# Designing a minibinder for an ArnR1-like winged helix domain

How can one small protein cover exposed aromatic rings while also accommodating the lysines, arginines and polar groups beside them? Burying a ring is generally favorable, but burying a charge without a partner is costly. This site poses that problem on an ArnR1-like winged helix-turn-helix domain-containing protein from a Candidatus Lokiarchaeota archaeon.

Target sequence: MSNNSGTNFFKLFRRRGFSETLEILAECPNFELQQSLFFKRLTNSNSYPNIFFRVKSDLLKHNLIAYKLDKENNKVIYLTEKGVKIWNRINEIEKLL

Starting binder, 87 residues: DDEKEKKLYKAGRKIYEKHKDELVKLVMKAAGGKVSEKEAKEIVADGVDDFAEKLYYFKLPEAEKMNEDDLLKALKEFLKDLVKDLQ

Co-folded model of the target and the binder:
Amino acid sequence: MSNNSGTNFFKLFRRRGFSETLEILAECPNFELQQSLFFKRLTNSNSYPNIFFRVKSDLLKHNLIAYKLDKENNKVIYLTEKGVKIWNRINEIEKLL
Amino acid sequence: DDEKEKKLYKAGRKIYEKHKDELVKLVMKAAGGKVSEKEAKEIVADGVDDFAEKLYYFKLPEAEKMNEDDLLKALKEFLKDLVKDLQ
């Protein structure tokens, strides 16, 4: 178990929480959303909230998402530049199918 | 509000400090041997905070009625679910 930085992307990509999280954020202006609103969208899609918690650590570790505070000190989740690039590549692949 | 969320984090941390070794063993078992003890410790430590966050956003009325034994039981189920699809 020596390869933490080399977490198998294929296993992460197969997880429902990976695509659901990236898709929700990718649809938002500036690829960001207050965490409370993110959870609302997750449940509105009939997703079980644990699908996000199952992938949260890996998404952060690989720098695909991050957190910041807005002007009112609300926790905001966003796609990083790397996260946006990964999402764009996924969409390019899906267009070939 | 912020105070209720902080209270849930503190409650989760209290349970973590009291039951850490048990929770680590539970995670290692639930992961089917696919995580090391070191990885399981990280999963438990991060998972405790995620558990409090989940309770605050999705289960706040229920969480406010839970005693320590209720919280421990719910935390165990949450942690098992976190590692279930690692298999």
């Amino acid at each position: 178990m020596s390869n933490n930085s080399g977490t198998n992307f294929f296993k992460l990509f197969r997880r429902r929480g990976f695509s659901e999280t990236l898709e929700i954020l990718a649809e938002c202006p500036n690829f960001e959303l207050q965490q409370s609103l993110f959870f609302k969208r997750l449940t509105n899609s009939n997703s079980y909230p644990n699908i996000f918690f199952r992938v949260k650590s890996d998404l952060l570790k690989h720098n695909l998402i991050a957190y910041k505070l807005d002007k009112e000190n609300n926790k905001v989740i966003y796609l990083t530049e790397k996260g946006v690039k990964i999402w764009n590549r996924i969409n390019e692949i899906e267009k070939l199918l | 509000d912020d105070e209720k969320e902080k209270k849930l984090y503190k409650a989760g941390r209290k349970i973590y400090e009291k039951h850490k070794d048990e929770l680590v063993k539970l995670v290692m078992k639930a992961a089917g041997g696919k995580v090391s003890e070191k990885e399981a410790k990280e999963i438990v430590a991060d998972g405790v905070d995620d558990f409090a966050e989940k309770l605050y956003y999705f289960k706040l009325p229920e969480a406010e009625k839970m005693n320590e034994d209720d919280l421990l039981k719910a935390l165990k189920e949450f942690l098992k679910d976190l590692v279930k699809d690692l298999q």

All structures and outcomes here are computed, not measured, with gains and losses in binding reflecting how a structure prediction model rates each interface. Each mutant is made from, and compared with, the baseline, meaning the best design so far. Changes always refer to the binder.

## Helix 2 and the target's aromatic surface

What does Y16R + D50Y + K54S do to the starting design?

Result: This mutant is a far poorer predicted binder, with no reliable placement on the target. In the baseline's helix 2, Asp50 forms a salt bridge with target Lys56, Lys54 hydrogen-bonds to target Asn50, and both lie against target Phe53. Binder Tyr16, in helix 1, makes no lasting contact. Serine may be too short to cover the target's ring, though no change is tested alone.

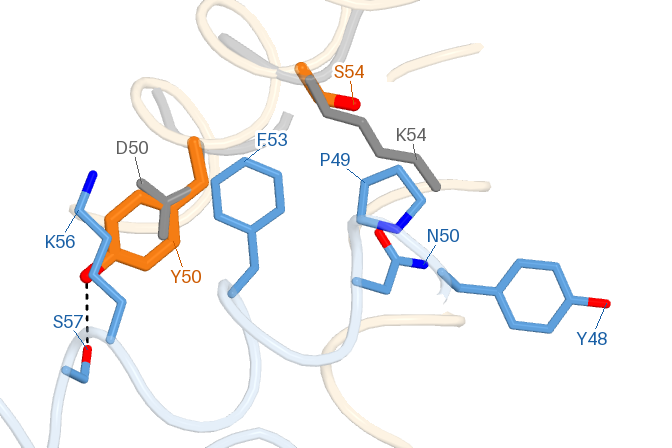
D50Y and K54S near target Asn50, Phe53 and Lys56, with old side chains in gray, new ones in orange and target residues in blue. In every panel, a dashed line is a polar contact in that particular model; some don't hold up in repeat predictions, and the text doesn't count them.

How does F58I + F78Y compare?

Result: It is a much poorer predicted binder. Binder Phe58, in helix 2, rests on target Phe39, Thr43 and Pro49, while Phe78, in helix 3, meets target Asn50 and Phe53. The mutant's position is uncertain, so isoleucine's branched shape and tyrosine's added hydroxyl both remain possible causes.

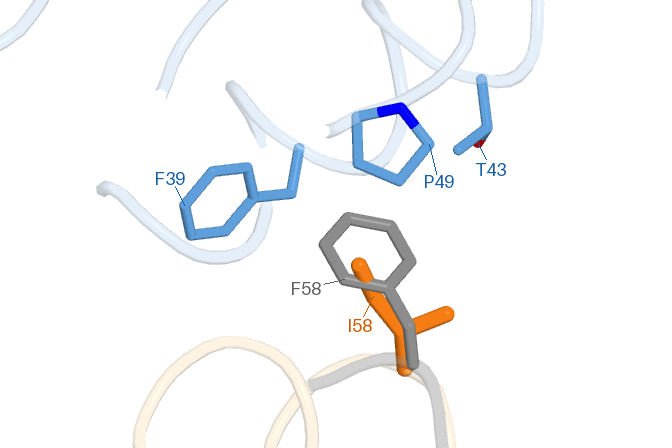
F58I laid onto the baseline pose, beside target Phe39, Thr43 and Pro49.

What follows from K54Y + Y57L + D81K?

Result: A far poorer predicted binder emerges, without a well-defined complex. Besides replacing binder Lys54, it removes the Tyr57 ring from target Ser36 and Phe39. It also reverses the charge of Asp81 in helix 3, which hydrogen-bonds to target Asn50 and pairs with target Arg54. A lysine there would plausibly repel that arginine.

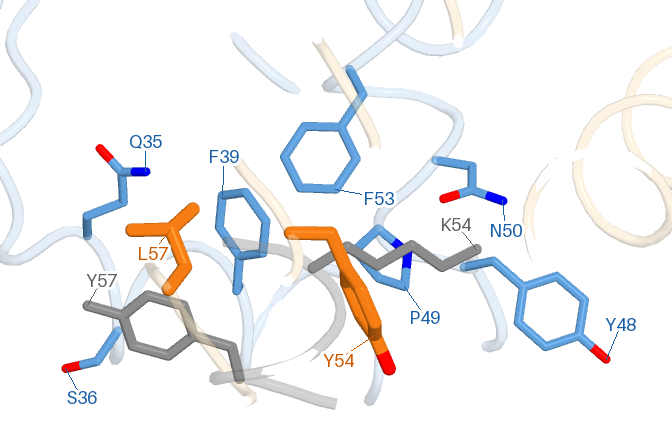
K54Y and Y57L with target Ser36, Phe39, Asn50 and Phe53.

How does E39T + K54Y + F58N fare?

Result: This too is a much poorer predicted binder, and it cannot be placed with confidence. Binder Glu39, in helix 2, originally touches target Met1, and Lys54 meets target Asn50 and Phe53. The likelier problem may be binder Asn58, whose polar amide is ill suited to covering target Phe39 and Pro49.

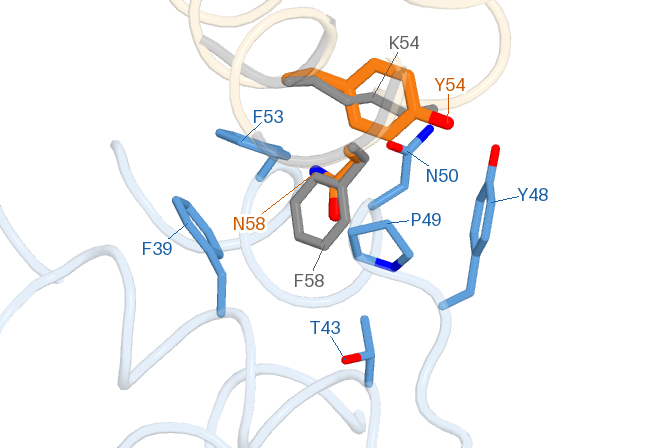
F58N and K54Y superimposed on the baseline pose, near target Phe39, Pro49 and Phe53.

What is the effect of V35I + D50P + E53K?

Result: The changes give a far poorer predicted binder with no settled pose. Binder Val35 sits in a loop with no steady target contact, but Glu53, in helix 2, hydrogen-bonds to target Gln35 and pairs with target Lys56 and Lys75. Lysine would face like charges there. Proline at binder position 50 removes another salt bridge to target Lys56 and may distort the helix.

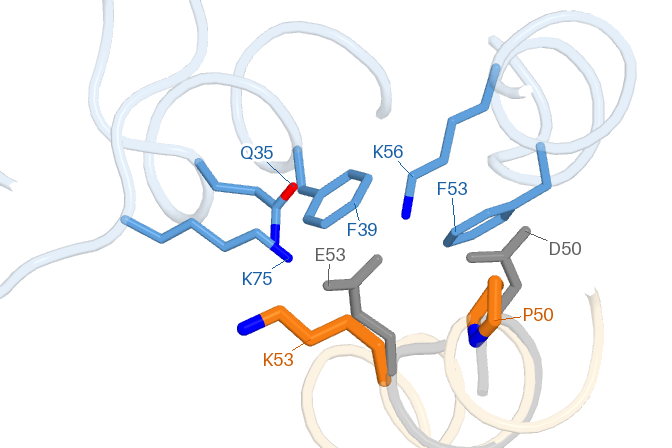
E53K and D50P laid onto the baseline pose, with target Gln35, Phe53, Lys56 and Lys75.

Where does F58Y + D81K leave the design?

Result: It becomes a much poorer predicted binder, with no dependable pose. Binder position 58 keeps a ring but gains a hydroxyl where it used to meet target Phe39, Thr43 and Pro49. Binder Asp81 again gives way to lysine, so the lost pairing with target Arg54 is a recurring suspect.

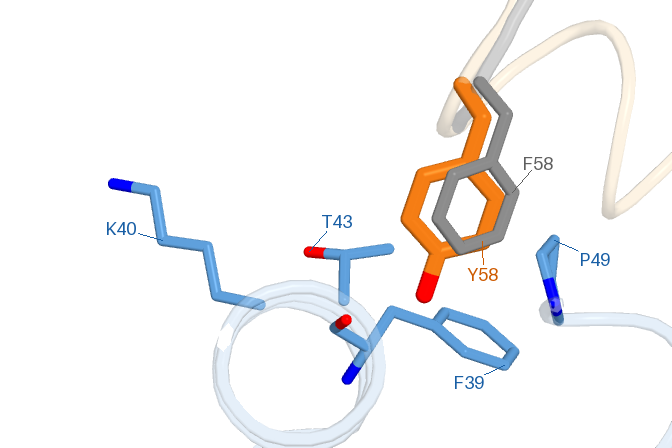
F58Y overlaid on the baseline pose, among target Phe39, Lys40, Thr43 and Pro49.

What happens with K54Y + F58V?

Result: The mutant is a better predicted binder and becomes the baseline. Binder Tyr54 gives up lysine's hydrogen bond to target Asn50 but rests on target Phe53. The smaller Val58 keeps target Phe39 and Pro49 while losing Thr43. Elsewhere, binder Tyr57 reaches target Gln35, and Glu53 loses its salt bridge to target Lys75.

Ring-against-ring packing at binder position 54 may outweigh these losses. Evidently K54Y is tolerated with suitable partners, and position 58 need not be aromatic.

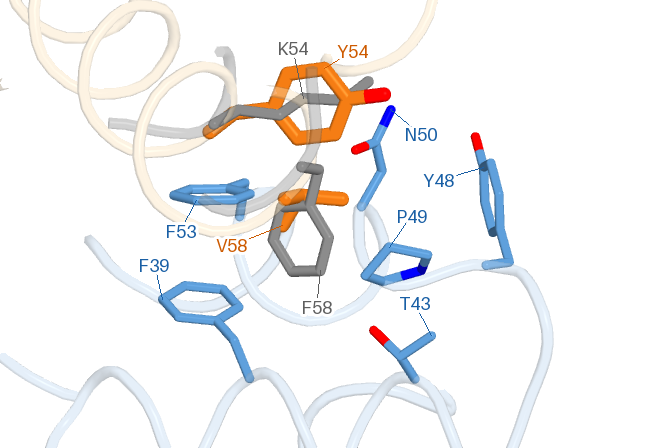
K54Y and F58V beside target Phe39, Thr43, Pro49, Asn50 and Phe53.

## The polar and charged rim

What does Y57D + K84Y do to this baseline?

Result: It yields a far poorer predicted binder whose placement is uncertain. Binder Tyr57 spreads over target Gln35, Ser36 and Phe39, a surface that a short, charged aspartate probably cannot cover. Replacing Lys84 in helix 3 removes a positive charge near target Arg54, which might be expected to help, yet the pair still loses ground.

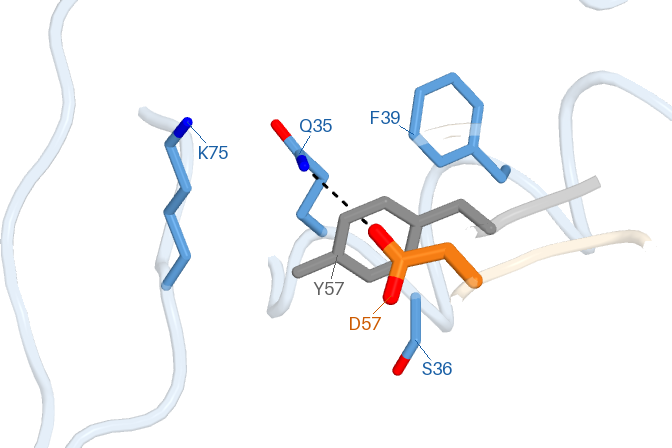
Y57D with target Gln35, Ser36, Phe39 and Lys75.

How does E53A + K84I turn out?

Result: A much poorer predicted binder results, again lacking a reliable pose. In the baseline, Glu53 hydrogen-bonds to target Gln35, touches Phe53 and pairs with Lys56. Alanine can supply neither polar interaction, which may matter more than any relief from moving binder Lys84's charge away from target Arg54.

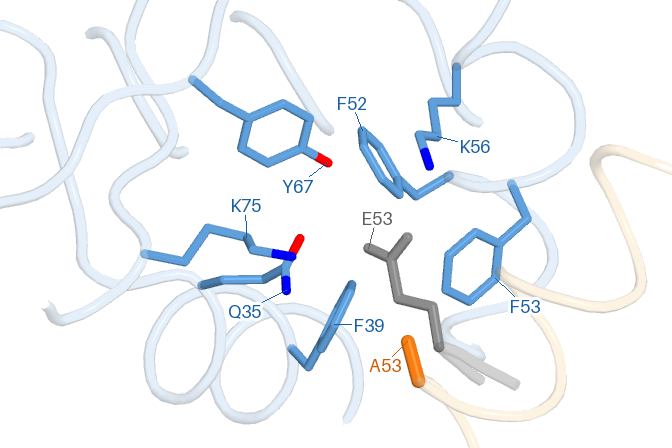
E53A near target Gln35, Phe39, Phe53 and Lys56.

What comes of A45E + V58F + A74E?

Result: This is about as good a predicted binder as the baseline, which stays in place. Binder positions 45 and 74, in helices 2 and 3, make no steady target contact before or after. The restored Phe58 regains target Thr43, Tyr54 reaches target Pro49, and Glu53 adds contact with target Phe39 and a salt bridge to Lys75. The contacts do not explain why no gain follows.

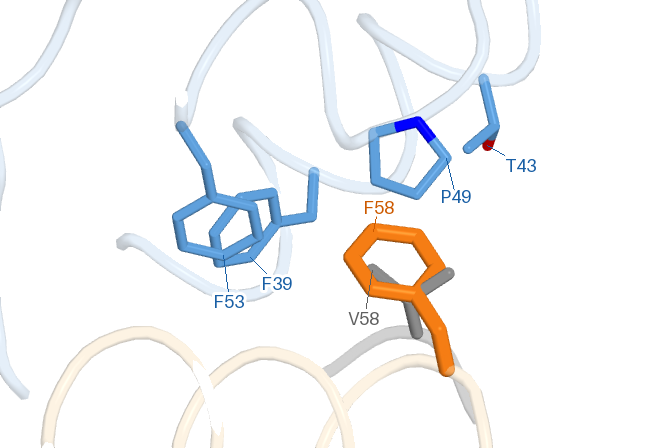
V58F among target Phe39, Thr43, Pro49 and Phe53.

How does the design respond to E53W + Y57Q + V58L?

Result: It is now a far poorer predicted binder, with no clear docking position. Bulky tryptophan cannot replace binder Glu53's salt bridge to target Lys56, and glutamine removes the Tyr57 ring from target Phe39. Leucine preserves the nonpolar character of Val58 against target Phe39 and Pro49, but its own effect is hidden among the others.

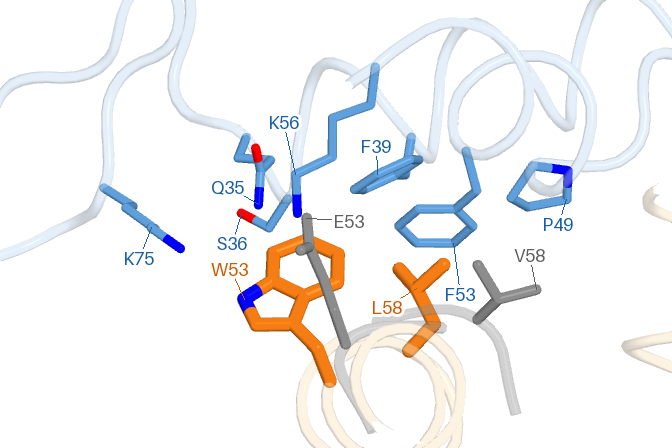
E53W and V58L with target Gln35, Phe39, Pro49 and Lys56.

What about E53F + F78E + D81G?

Result: Together they make a much poorer predicted binder that cannot be confidently placed. The acids facing target Lys56 and Arg54, binder Glu53 and Asp81, both disappear. Meanwhile a charge replaces binder Phe78, which lay against target Phe53, and glycine may loosen helix 3. Any of these could contribute.

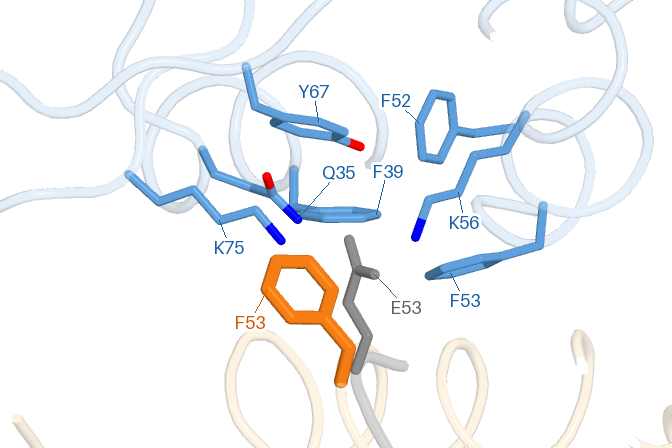
E53F laid onto the baseline pose, near target Gln35, Phe39, Phe53 and Lys56.

What is the outcome of D50K + E53K + K84L?

Result: The mutant is a far poorer predicted binder, and its pose is unresolved. Binder Asp50 and Glu53 both pair with target Lys56 in the baseline, so making them lysines probably turns attraction into repulsion. Removing binder Lys84's charge near target Arg54 does not rescue the combination.

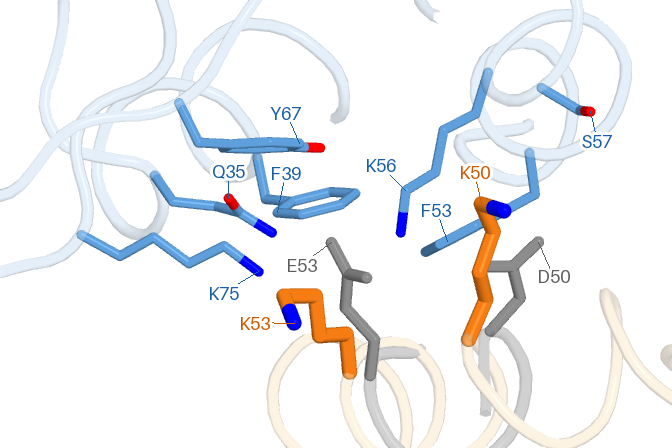
E53K and D50K superimposed on the baseline pose, around target Phe53, Lys56 and Lys75.

## Around target Lys56, Ser57 and Arg54

What does E37K + D50Y + V58F bring?

Result: It brings a far better predicted binder, and all three changes enter the baseline. Binder Tyr50 gives up aspartate's salt bridge but lies against target Phe53 and Lys56, and hydrogen-bonds to both the side chain and backbone of target Ser57. Binder Phe58 regains target Thr43, while position 37, in helix 2, still makes no steady contact. In addition, binder Asp46 hydrogen-bonds to target Ser57, Tyr54 reaches target Pro49, and Lys84 no longer sits close to target Arg54's charge.

Tyrosine's pairing of a broad ring with a hydroxyl plausibly drives the gain, since V58F appeared earlier in a mutant that showed none. Still, D50Y is not isolated, and its loss alongside Y16R + K54S shows that context matters.

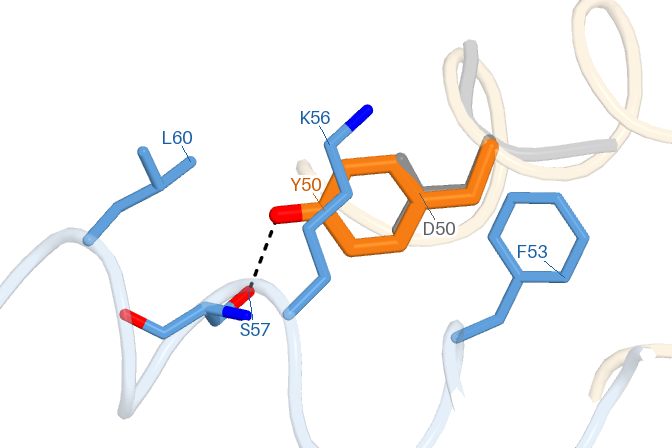
D50Y beside target Phe53, Lys56, Ser57 and Leu60.

How does D1G + E53S + D85E compare with this baseline?

Result: It is a much poorer predicted binder, with no trustworthy pose. Binder Asp1, in the N-terminal loop, only grazes target Asn73. Serine lacks the reach and charge that let binder Glu53 contact target Gln35, Phe39, Phe53 and Lys56. D85E keeps its charge, but the longer side chain could disturb helix 3's salt bridges to target Arg15 and Arg54.

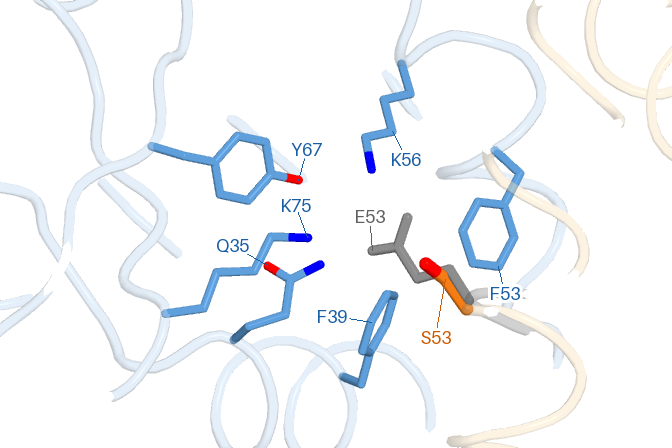
E53S overlaid on the baseline pose, with target Gln35, Phe39, Phe53 and Lys56.

What happens with D1S + E77D + K84E?

Result: A better predicted binder emerges, and the baseline takes on all three changes. Binder Lys84 only brushed target Arg54, whereas Glu84 forms a salt bridge with it. Binder Ser1 loses the faint contact with target Asn73, and position 77, in helix 3, has no steady contact either way. The new charge pair is the likeliest explanation, though it is not tested alone.

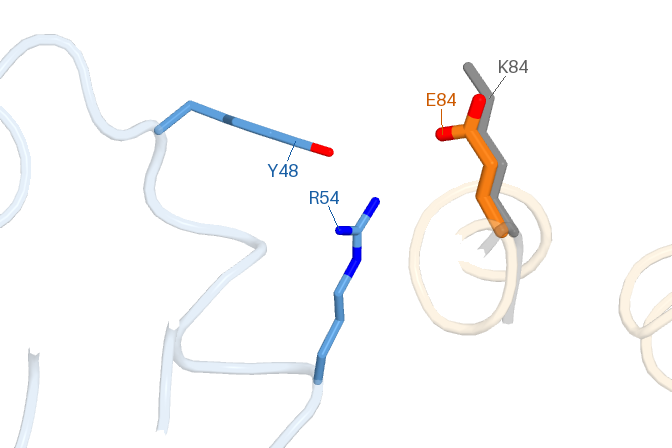
K84E next to target Tyr48 and Arg54.

What is the effect of E53L + E84L?

Result: The pair produces a far poorer predicted binder with no well-defined complex. Leucine might preserve some of binder Glu53's packing on target Phe39 and Phe53, but not its bonds to Gln35 and Lys56. Binder position 84 also gives up the charge that paired with target Arg54. Nonpolar bulk seems a poor substitute for these acids.

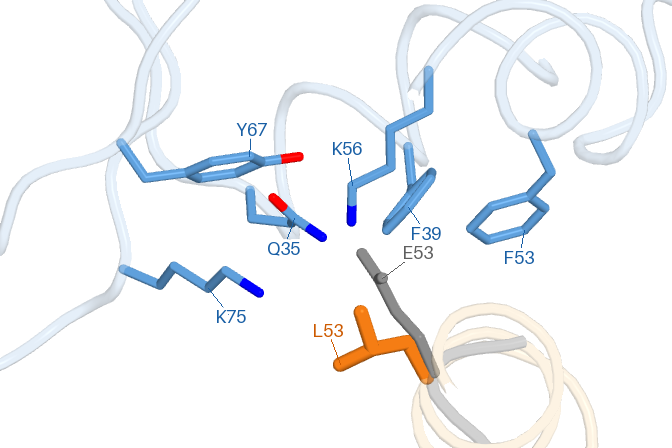
E53L laid onto the baseline pose, among target Gln35, Phe39, Phe53 and Lys56.

## The whole interface

The best design carries D1S + E37K + D50Y + K54Y + E77D + K84E, with binder position 58 back at phenylalanine. It is a far better predicted binder than the start, and its interface is modelled with confidence.

Final binder: SDEKEKKLYKAGRKIYEKHKDELVKLVMKAAGGKVSKKEAKEIVADGVDYFAEYLYYFKLPEAEKMNEDDLLKALKDFLKDLVEDLQ

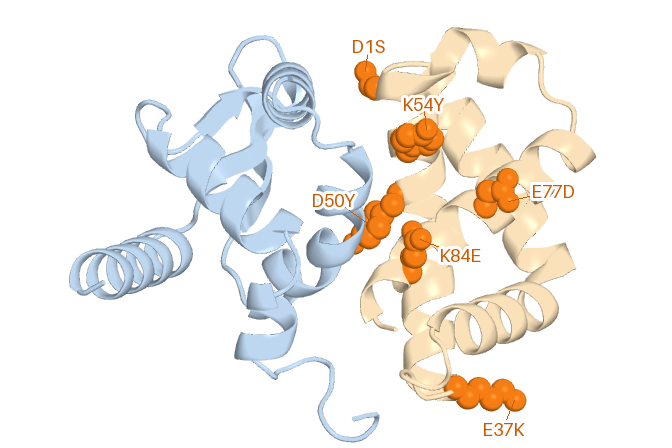
The final complex, with the target in pale blue, the binder in pale orange and side chains that differ from the start as orange spheres.

The predictions favor an aromatic face on the binder's helix 2. Tyr50 and Tyr54 pack on target Phe53, supported by Phe78 and Leu82 from helix 3, while Tyr57 and Phe58 cover target Phe39 and its neighbors. Valine also serves at binder position 58 when Tyr54 is present. At the edge, binder Tyr50 and Asp46 offer hydrogen bonds to target Ser57.

Around that core, the predictions favor acids facing the target's basic residues. Binder Glu53 links target Gln35 and Lys56, while Asp81, Glu84 and Asp85 gather around target Arg54. Binder Asp81 also hydrogen-bonds to target Tyr48 and Asn50, and Asp85 pairs with target Arg15.

Every mutant that replaces binder Glu53, Tyr57, Phe78 or Asp81 is a far poorer predicted binder, though each carries other changes too. On that evidence, the predictions favor keeping those residues and avoiding positive charge opposite target Lys56 and Arg54, proline within helix 2, and small polar side chains over the target's exposed rings.